# Nanobody variants against a universal stress protein from Bacilli

Target, the universal stress protein: MSCQYEKILVAIDGSAESELAFEKAVNVAKRNDAALLLTHVIDTRALQSVATFDASVYEKLEREAHDVLNELEEKARAAGLEKVTQIVEFGNPKSLLAIDIPDREGADLIMLGATGLNAFERLLVGSSSEYILRNAKIDILVVRDKEKIL

Starting nanobody, numbered sequentially along its chain: QVQLQESGGGLVQAGGSLRLSCTTSGFISSIYKISWFRQAPGEEREFVGAINVSIDVTYYADSVKGRFTISRDNAKNTFYLQMNSLKTEDTAVYYCAARLKGITGEEFGEKGLYWGQGTQVTVSS

Co-folded model of the target and the binder:
């Protein structure tokens, strides 16, 4: 059985921990000659009241997400990765990151940061972590800031 | 690759209604957003409205807000643009366009859209 990953999903939420996850994901992708999926899920539960009054907020958030992912894509390509794509989706981060996006894209590794999080933090610690472990069918790597464990 | 075909255009009197269809095929599960654009002769292409397919959220240009509605029928892989209270200024070729999930930075914006061939809408006074 191969120990090599072919397609790596890294979850990006703008936190310092997700940036550490990105940096490690670039190195893991290079080591494995893998594709890297830069993935951000915009949590629609946080948008419900604003979206009712001004749907242009969705377009703004989508553009801002792609601006962030553009910077990361440039860094990944500068580091020598050629197979880099961006995924921005609205929805529930739990099911989208654990199941829907990995299944659709054929990812074989999910990488994410441990702390400093938006809605995804609950996937790592409480019932959200149980949801990912119970429902994800692929490997998961949680990247921690070792300096903050002390 | 996704393919799009518009239909339902035609001639209508001002104040009337018309419903356009955008039928999709090929890689349908990869569609992230469906947008409607229009272009009058000698004018630049203008955004009309869009639906984010994952969450069924629609949004519209100010010029059509309250008069146009986007909906879909998943069983038919078809998106609709219902146009009410039509004005002569709404006369244009209408296009639907798709953005897929998973893009590169160069594909963001109109460059990464897959376009239909368009359907003519003419509003007479």
């Amino acid at each position: 059985m191969s120990c090599q990953y072919e397609k790596i999903l890294v979850a990006i939420d703008g936190s310092a921990e997700s940036e550490l996850a990105f940096e490690k994901a670039v190195n893991v992708a290079k080591r494995n000659d893998a594709a890297l999926l830069l993935t951000h899920v915009i949590d629609t539960r946080a948008l419900q009241s604003v979206a009712t009054f001004d749907a242009s907020v969705y377009e703004k958030l989508e553009r801002e997400a792609h601006d962030v992912l553009n910077e990361l894509e440039e860094k990944a390509r500068a580091a020598g990765l050629e197979k880099v794509t961006q995924i921005v989706e609205f929805g529930n981060p739990k099911s989208l990151l654990a199941i829907d996006i990995p299944d659709r894209e054929g990812a074989d590794l999910i990488m994410l940061g441990a702390t400093g999080l938006n809605a995804f933090e609950r996937l790592l610690v409480g019932s959200s972590s149980e949801y990912i472990l119970r429902n994800a069918k692929i490997d998961i790597l949680v990247v921690r800031d070792k300096e903050k464990i002390l | 690759q996704v393919q799009l075909q518009e239909s339902g255009g035609g001639l209508v009197q001002a104040g009337g209604s018309l419903r356009l269809s955008c039928t999709t095929s090929g890689f349908i599960s990869s569609i992230y957003k469906i947008s409607w654009f229009r272009q009058a002769p000698g004018e630049e292409r203008e955004f009309v409205g869009a639906i984010n397919v994952s969450i069924d959220v629609t949004y519209y240009a100010d010029s059509v807000k309250g008069r146009f509605t986007i909906s879909r029928d998943n069983a038919k892989n078809t998106f609709y643009l219902q146009m009410n209270s039509l004005k002569t200024e709404d006369t244009a070729v209408y296009y639907c366009a798709a953005r897929l999930k998973g893009i590169t930075g160069e594909e963001f914006g109109e460059k990464g859209l897959y376009w239909g061939q368009g359907t003519q809408v003419t509003v007479s006074s």

All structures and binding outcomes described here were computed by a model, and none was measured.

## Trial 1

The starting nanobody, the first reference, received Y to N at position 59 in CDR2 and I to L at position 103 in CDR3. Y59 had rested against target A55 and E59. I103 had leaned on the target's helical H66 and formed a backbone-to-backbone hydrogen bond with its strand residue Q86.

The variant ranked far lower, with no reliable placement on the target. Losing the aromatic ring or reshaping the side chain beside H66 could each have been responsible.

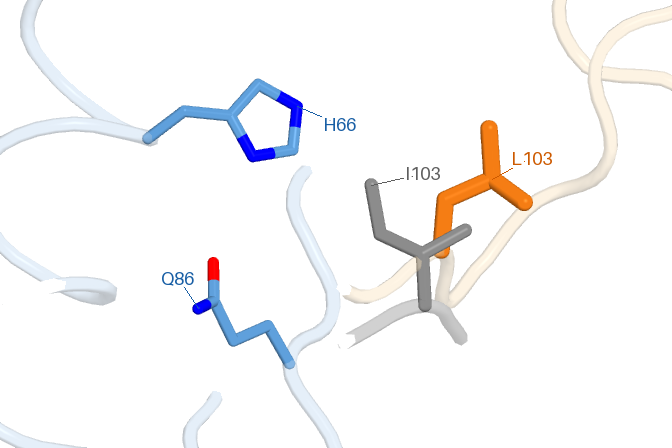
I to L at position 103 beside target H66 and Q86, with the old side chain gray, the new one orange and target residues blue. Throughout, dashed lines are the polar contacts of just the one model drawn; some don't hold up in repeat predictions, and the text doesn't count them.

## Trial 2

CDR3 took three changes: I to F at position 103, T to H at position 104 and F to T at position 108. I103 had contacted target H66 and Q86, T104 had grazed target E73, R77, V84 and Q86, and F108 had covered target R63 and H66.

This combination scored far below the reference, and its binding mode was uncertain. Both residues lying against H66 had changed size, which may have spoiled the fit.

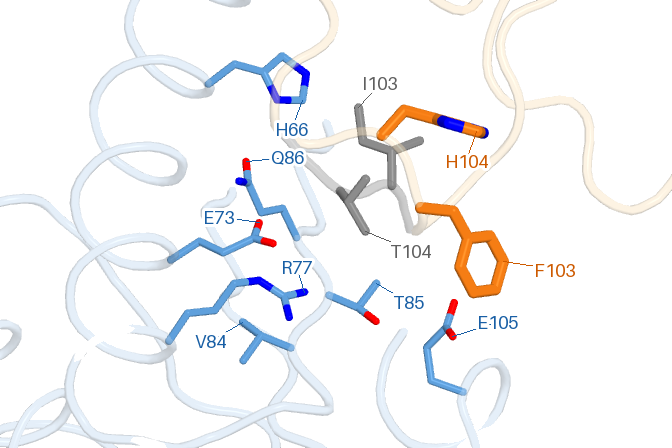
I to F at position 103 and T to H at position 104, among target residues including H66, E73 and Q86.

## Trial 3

The single change was K to E at position 33 in CDR1, where the lysine had formed a salt bridge with target E62.

The variant was predicted to bind far more weakly. No dependable complex emerged, plausibly because an attraction had become a repulsion between two carboxylates.

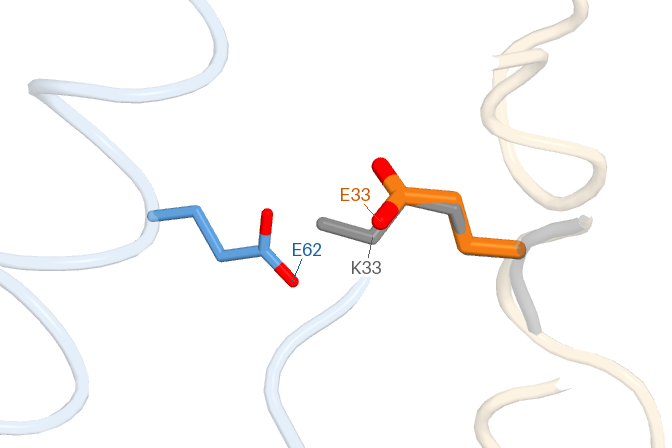
K to E at position 33 near target E62, overlaid on the reference pose.

## Trial 4

This trial paired G to R at position 105 with F to Y at position 108. The G105 backbone had hydrogen-bonded to target E73, while F108 had lain against target R63 and H66.

The pair ranked higher and became the reference. R105 kept the backbone bond, lay against target N70 and formed a salt bridge with target E74, while Y108 retained the H66 contact. Elsewhere, binder Y32 reached target E89 and binder Y59 left target E59. The added charge pair may have helped, but neither change was tested alone.

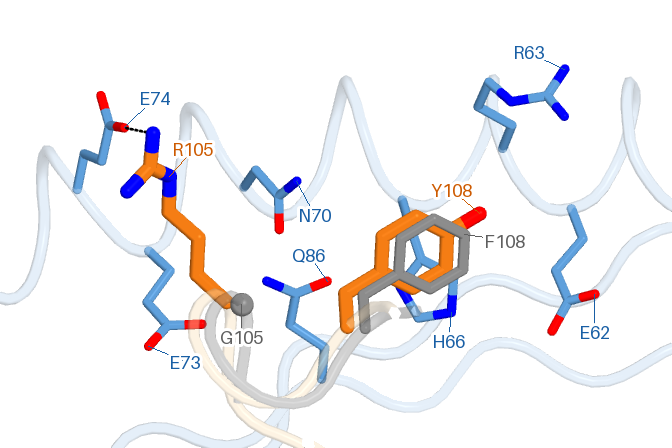
G to R at position 105 and F to Y at position 108, with target R63, H66, N70, E73 and E74.

## Trial 5

The changes were S to F at position 54, R to G at position 99 and G to D at position 102. S54 had lacked a steady partner, R99 had formed a salt bridge with target E62, and G102 had skimmed target strand residues T85, Q86 and I87.

By the score, the result was far inferior, and it could not be placed with confidence. Removing a positive charge and adding a negative one probably suited this acidic surface poorly, although the bulky F54 may also have mattered.

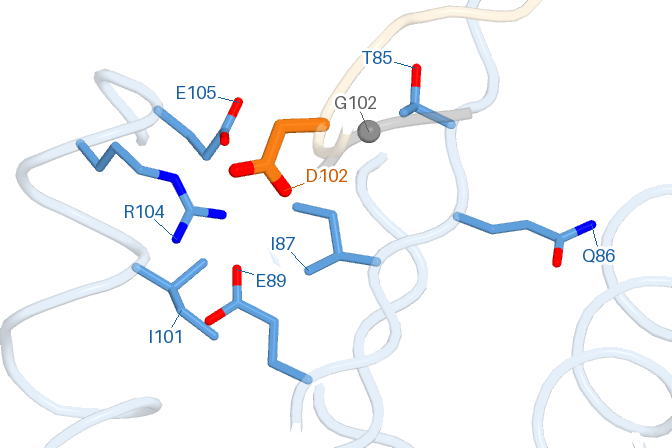
G to D at position 102, overlaid on the reference pose near target T85, Q86, I87 and E105.

## Trial 6

K to R at position 33 came with R to G at position 105. K33 had paired with target E62, and R105 had engaged target N70, E73 and E74.

The variant scored far below the reference and gave no trustworthy complex. Glycine at position 105 had been compatible with the starting interface, so suspicion fell on the larger R33, though losing the E74 bridge may have contributed.

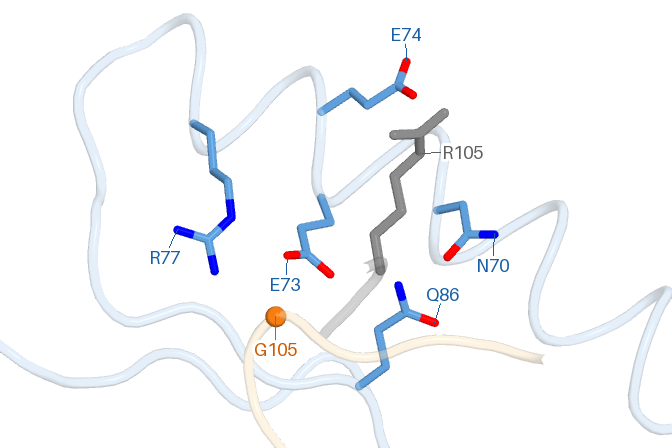
R to G at position 105, overlaid on the reference pose beside target N70, E73 and E74.

## Trial 7

Y to T at position 108 replaced a ring that had rested on target H66.

Predicted binding was far worse, with no well-defined pose. The short, branched threonine presumably could not supply the broad face that an aromatic ring offers a histidine.

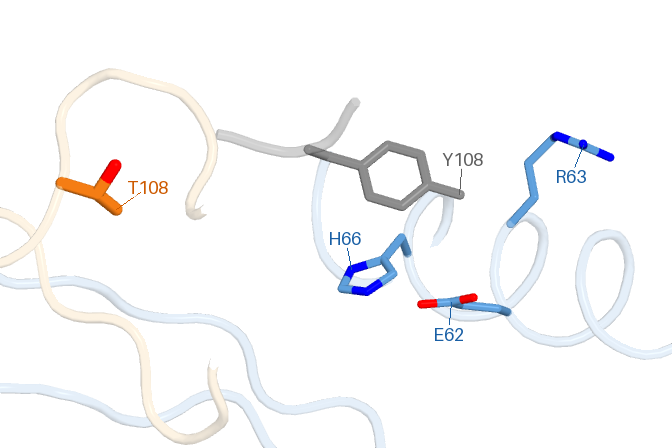
Y to T at position 108, overlaid on the reference pose with target E62, R63 and H66.

## Trial 8

G to N at position 102 added a side chain where the binder had only brushed target T85, Q86 and I87.

This variant was predicted to bind far more tightly and became the reference. N102 hydrogen-bonded to target T85 and E105 and nestled against I87 and E105. Smaller shifts included binder I55, Y59 and K101 settling against target Y58, E59 and E89, respectively. The neutral amide likely linked the target's strand and neighboring helix without bringing a negative charge near E105.

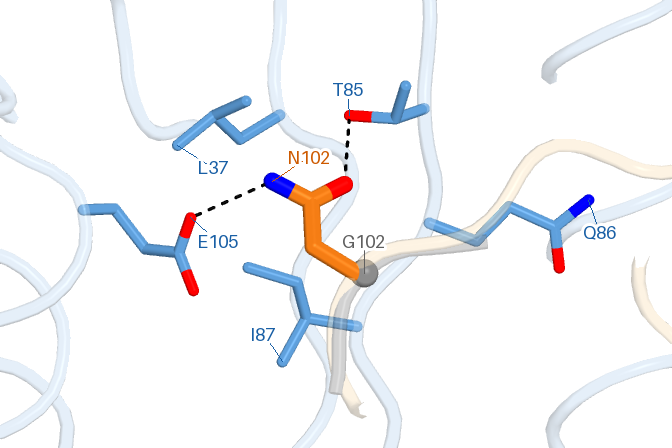
G to N at position 102 with target L37, T85, Q86, I87 and E105.

## Trial 9

This trial combined S to K at position 29, N to S at position 52 and Y to F at position 108. S29 had lightly touched target R104, N52 had grazed target F90, and Y108 had rested on target H66.

The variant ranked lower. K29 remained marginally in touch with R104, S52 had no steady partner, F108 kept the H66 contact, and binder K101 gained a salt bridge with target E89. These contacts did not clearly explain the decline.

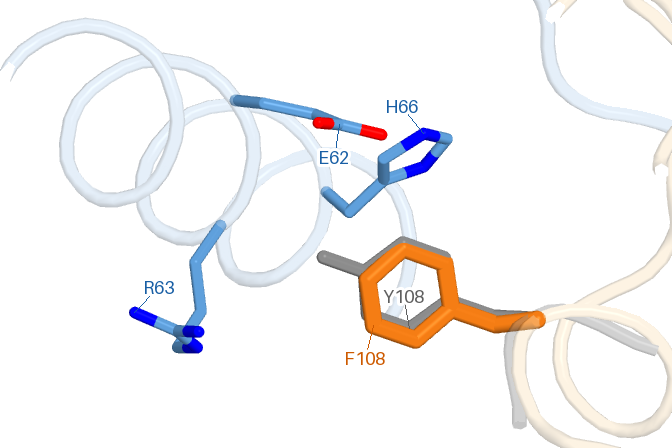
Y to F at position 108 beside target E62, R63 and H66.

## Trial 10

I to L at position 103 was now made alone. The isoleucine had lain against target H66, its backbone bonded to that of target Q86.

The change scored far below the reference. Yet L103 kept both interactions, and binder K33 even gained a salt bridge with target E59. The contacts left the loss unexplained, though isoleucine's beta branching may better support an extended backbone alongside the target strand.

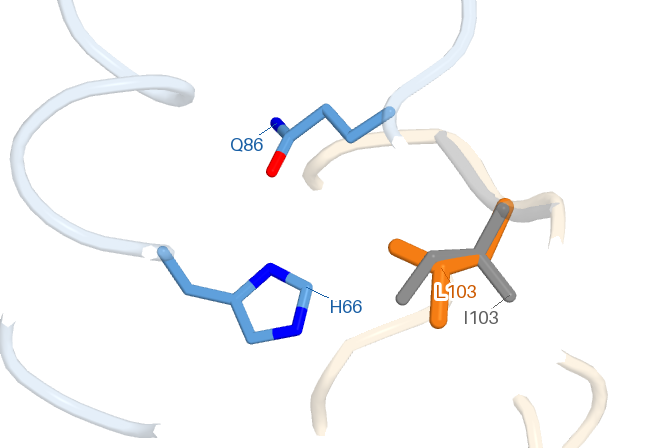
I to L at position 103 next to target H66 and Q86.

## Trial 11

K to N at position 33 put a neutral amide in place of the lysine that had paired with target E62.

The variant ranked far lower, and its placement was uncertain. With glutamate, arginine and asparagine all appearing in poorly ranked variants, this interface seemed to favor both the charge and the shape of lysine.

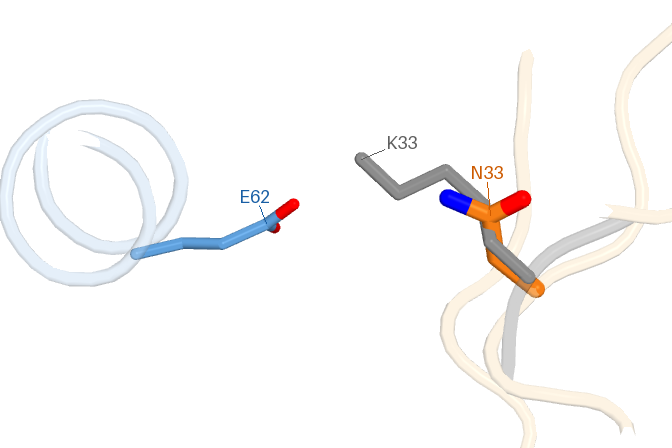
K to N at position 33 near target E62, overlaid on the reference pose.

## Trial 12

The changes were Y to N at position 32, N to Y at position 52 and R to G at position 105. Y32 had leaned on and hydrogen-bonded to target E62, N52 had brushed target F90, and R105 had contacted target N70, E73 and E74.

The combination scored above the reference and replaced it. N32 kept a hydrogen bond to E62, while Y52 added another and lay against target Y58, E62 and F90. G105 retained the backbone bond to E73. Binder K101 gained a salt bridge with target E89, and binder K33 lost its bridge with E62. Filling the aromatic patch with Y52 plausibly outweighed the lost charge pairs, though its effect was not isolated.

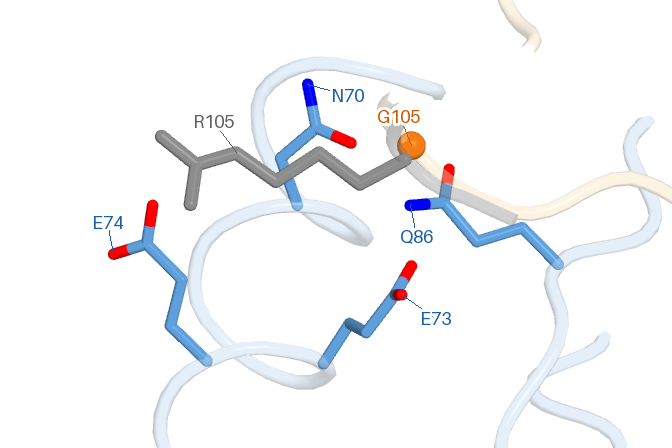
R to G at position 105 with target N70, E73, E74 and Q86.

## Trial 13

Y to V at position 59 accompanied G to L at position 105 and Y to W at position 108. Y59 had touched target E59, G105 had bonded to target E73, and Y108 had spanned target E62, R63 and H66.

The variant was inferior by the score. V59 met target A55 instead, L105 added packing against target N70 and E73, and W108 kept the tyrosine's partners. Binder K33 regained its E62 bridge. The extra bulk in CDR3 may have fitted less well, or failed to offset the loss of the Y59 ring.

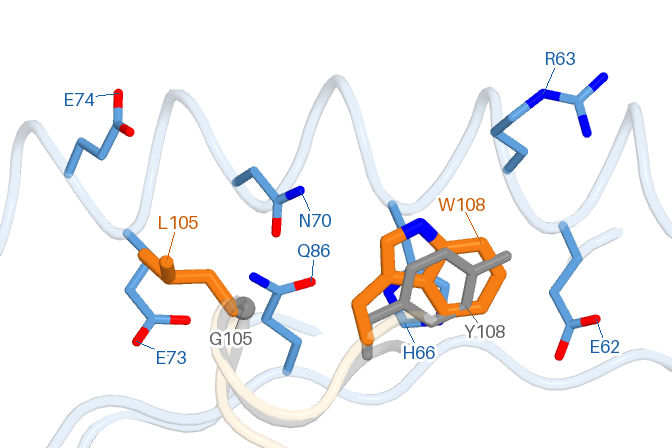
Y to W at position 108 and G to L at position 105, with target E62, R63, H66, N70 and E73.

## Trial 14

This variant carried S to T at position 29, N to S at position 32 and I to N at position 103. S29 had grazed target R104, N32 had bonded to target E62, and I103 had engaged target H66 and Q86.

It was predicted to bind far worse, although binder K33 again paired with E62. T29 stayed peripheral, S32 lost the hydrogen bond, and N103 kept only the backbone link to Q86. Strand pairing apparently could not compensate for the lost side-chain contacts.

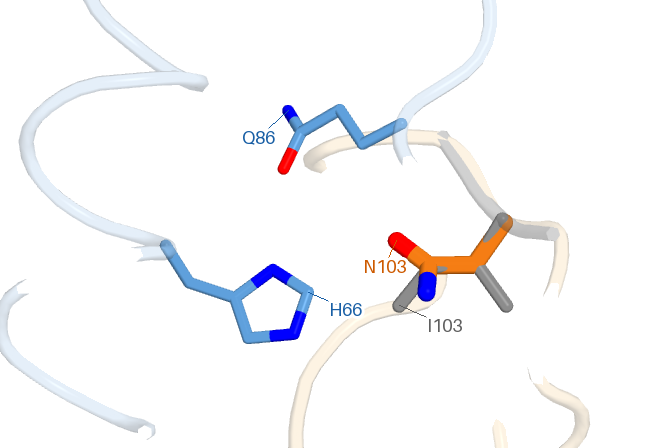
I to N at position 103 beside target H66 and Q86.

## Trial 15

K to G at position 101 was paired with T to I at position 104. K101 had formed a salt bridge with target E89 and lain against target R104 despite their like charges. T104 had skimmed target E73, R77 and V84 through Q86.

The pair ranked far lower and yielded no convincing complex. Glycine may have removed an anchor and loosened the loop, while isoleucine may have suited its largely polar surroundings poorly.

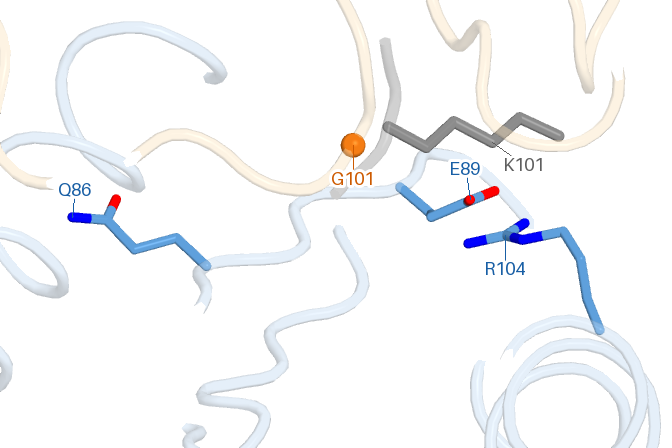
K to G at position 101 with target Q86, E89 and R104.

## The best design and what the target favors

The trial 12 design was best overall and ranked far higher than the start. It carried N32, Y52, N102 and Y108, with position 105 back at glycine.

Final nanobody: QVQLQESGGGLVQAGGSLRLSCTTSGFISSINKISWFRQAPGEEREFVGAIYVSIDVTYYADSVKGRFTISRDNAKNTFYLQMNSLKTEDTAVYYCAARLKNITGEEYGEKGLYWGQGTQVTVSS

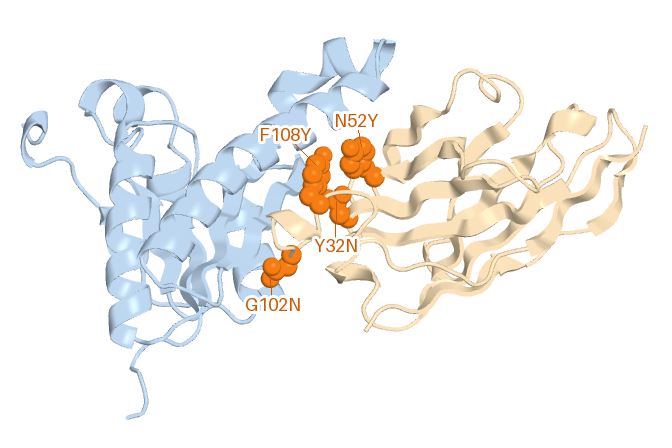
The final complex, with the target pale blue, the binder pale orange and side chains that differ from the start as orange spheres.

In CDR3, the predictions favored a neutral amide at position 102 for target T85 and E105, isoleucine at 103 for target H66 and Q86, and an aromatic ring at 108, also against H66. Single changes supported all three. Combined changes suggested tyrosine at binder position 52 for target Y58 and F90, a hydrogen-bonding side chain at 32 for target E62, and positive charges at 99 and 101 for target E62 and E89. Binder I55, V57 and Y59 completed the packing around target Y58 and E59.

The predictions disfavored acidic residues facing the target's glutamates, threonine in place of the ring at 108, and even a leucine swap at 103. They also disfavored replacing binder K33, although that was tested only before the best design lost its salt bridge.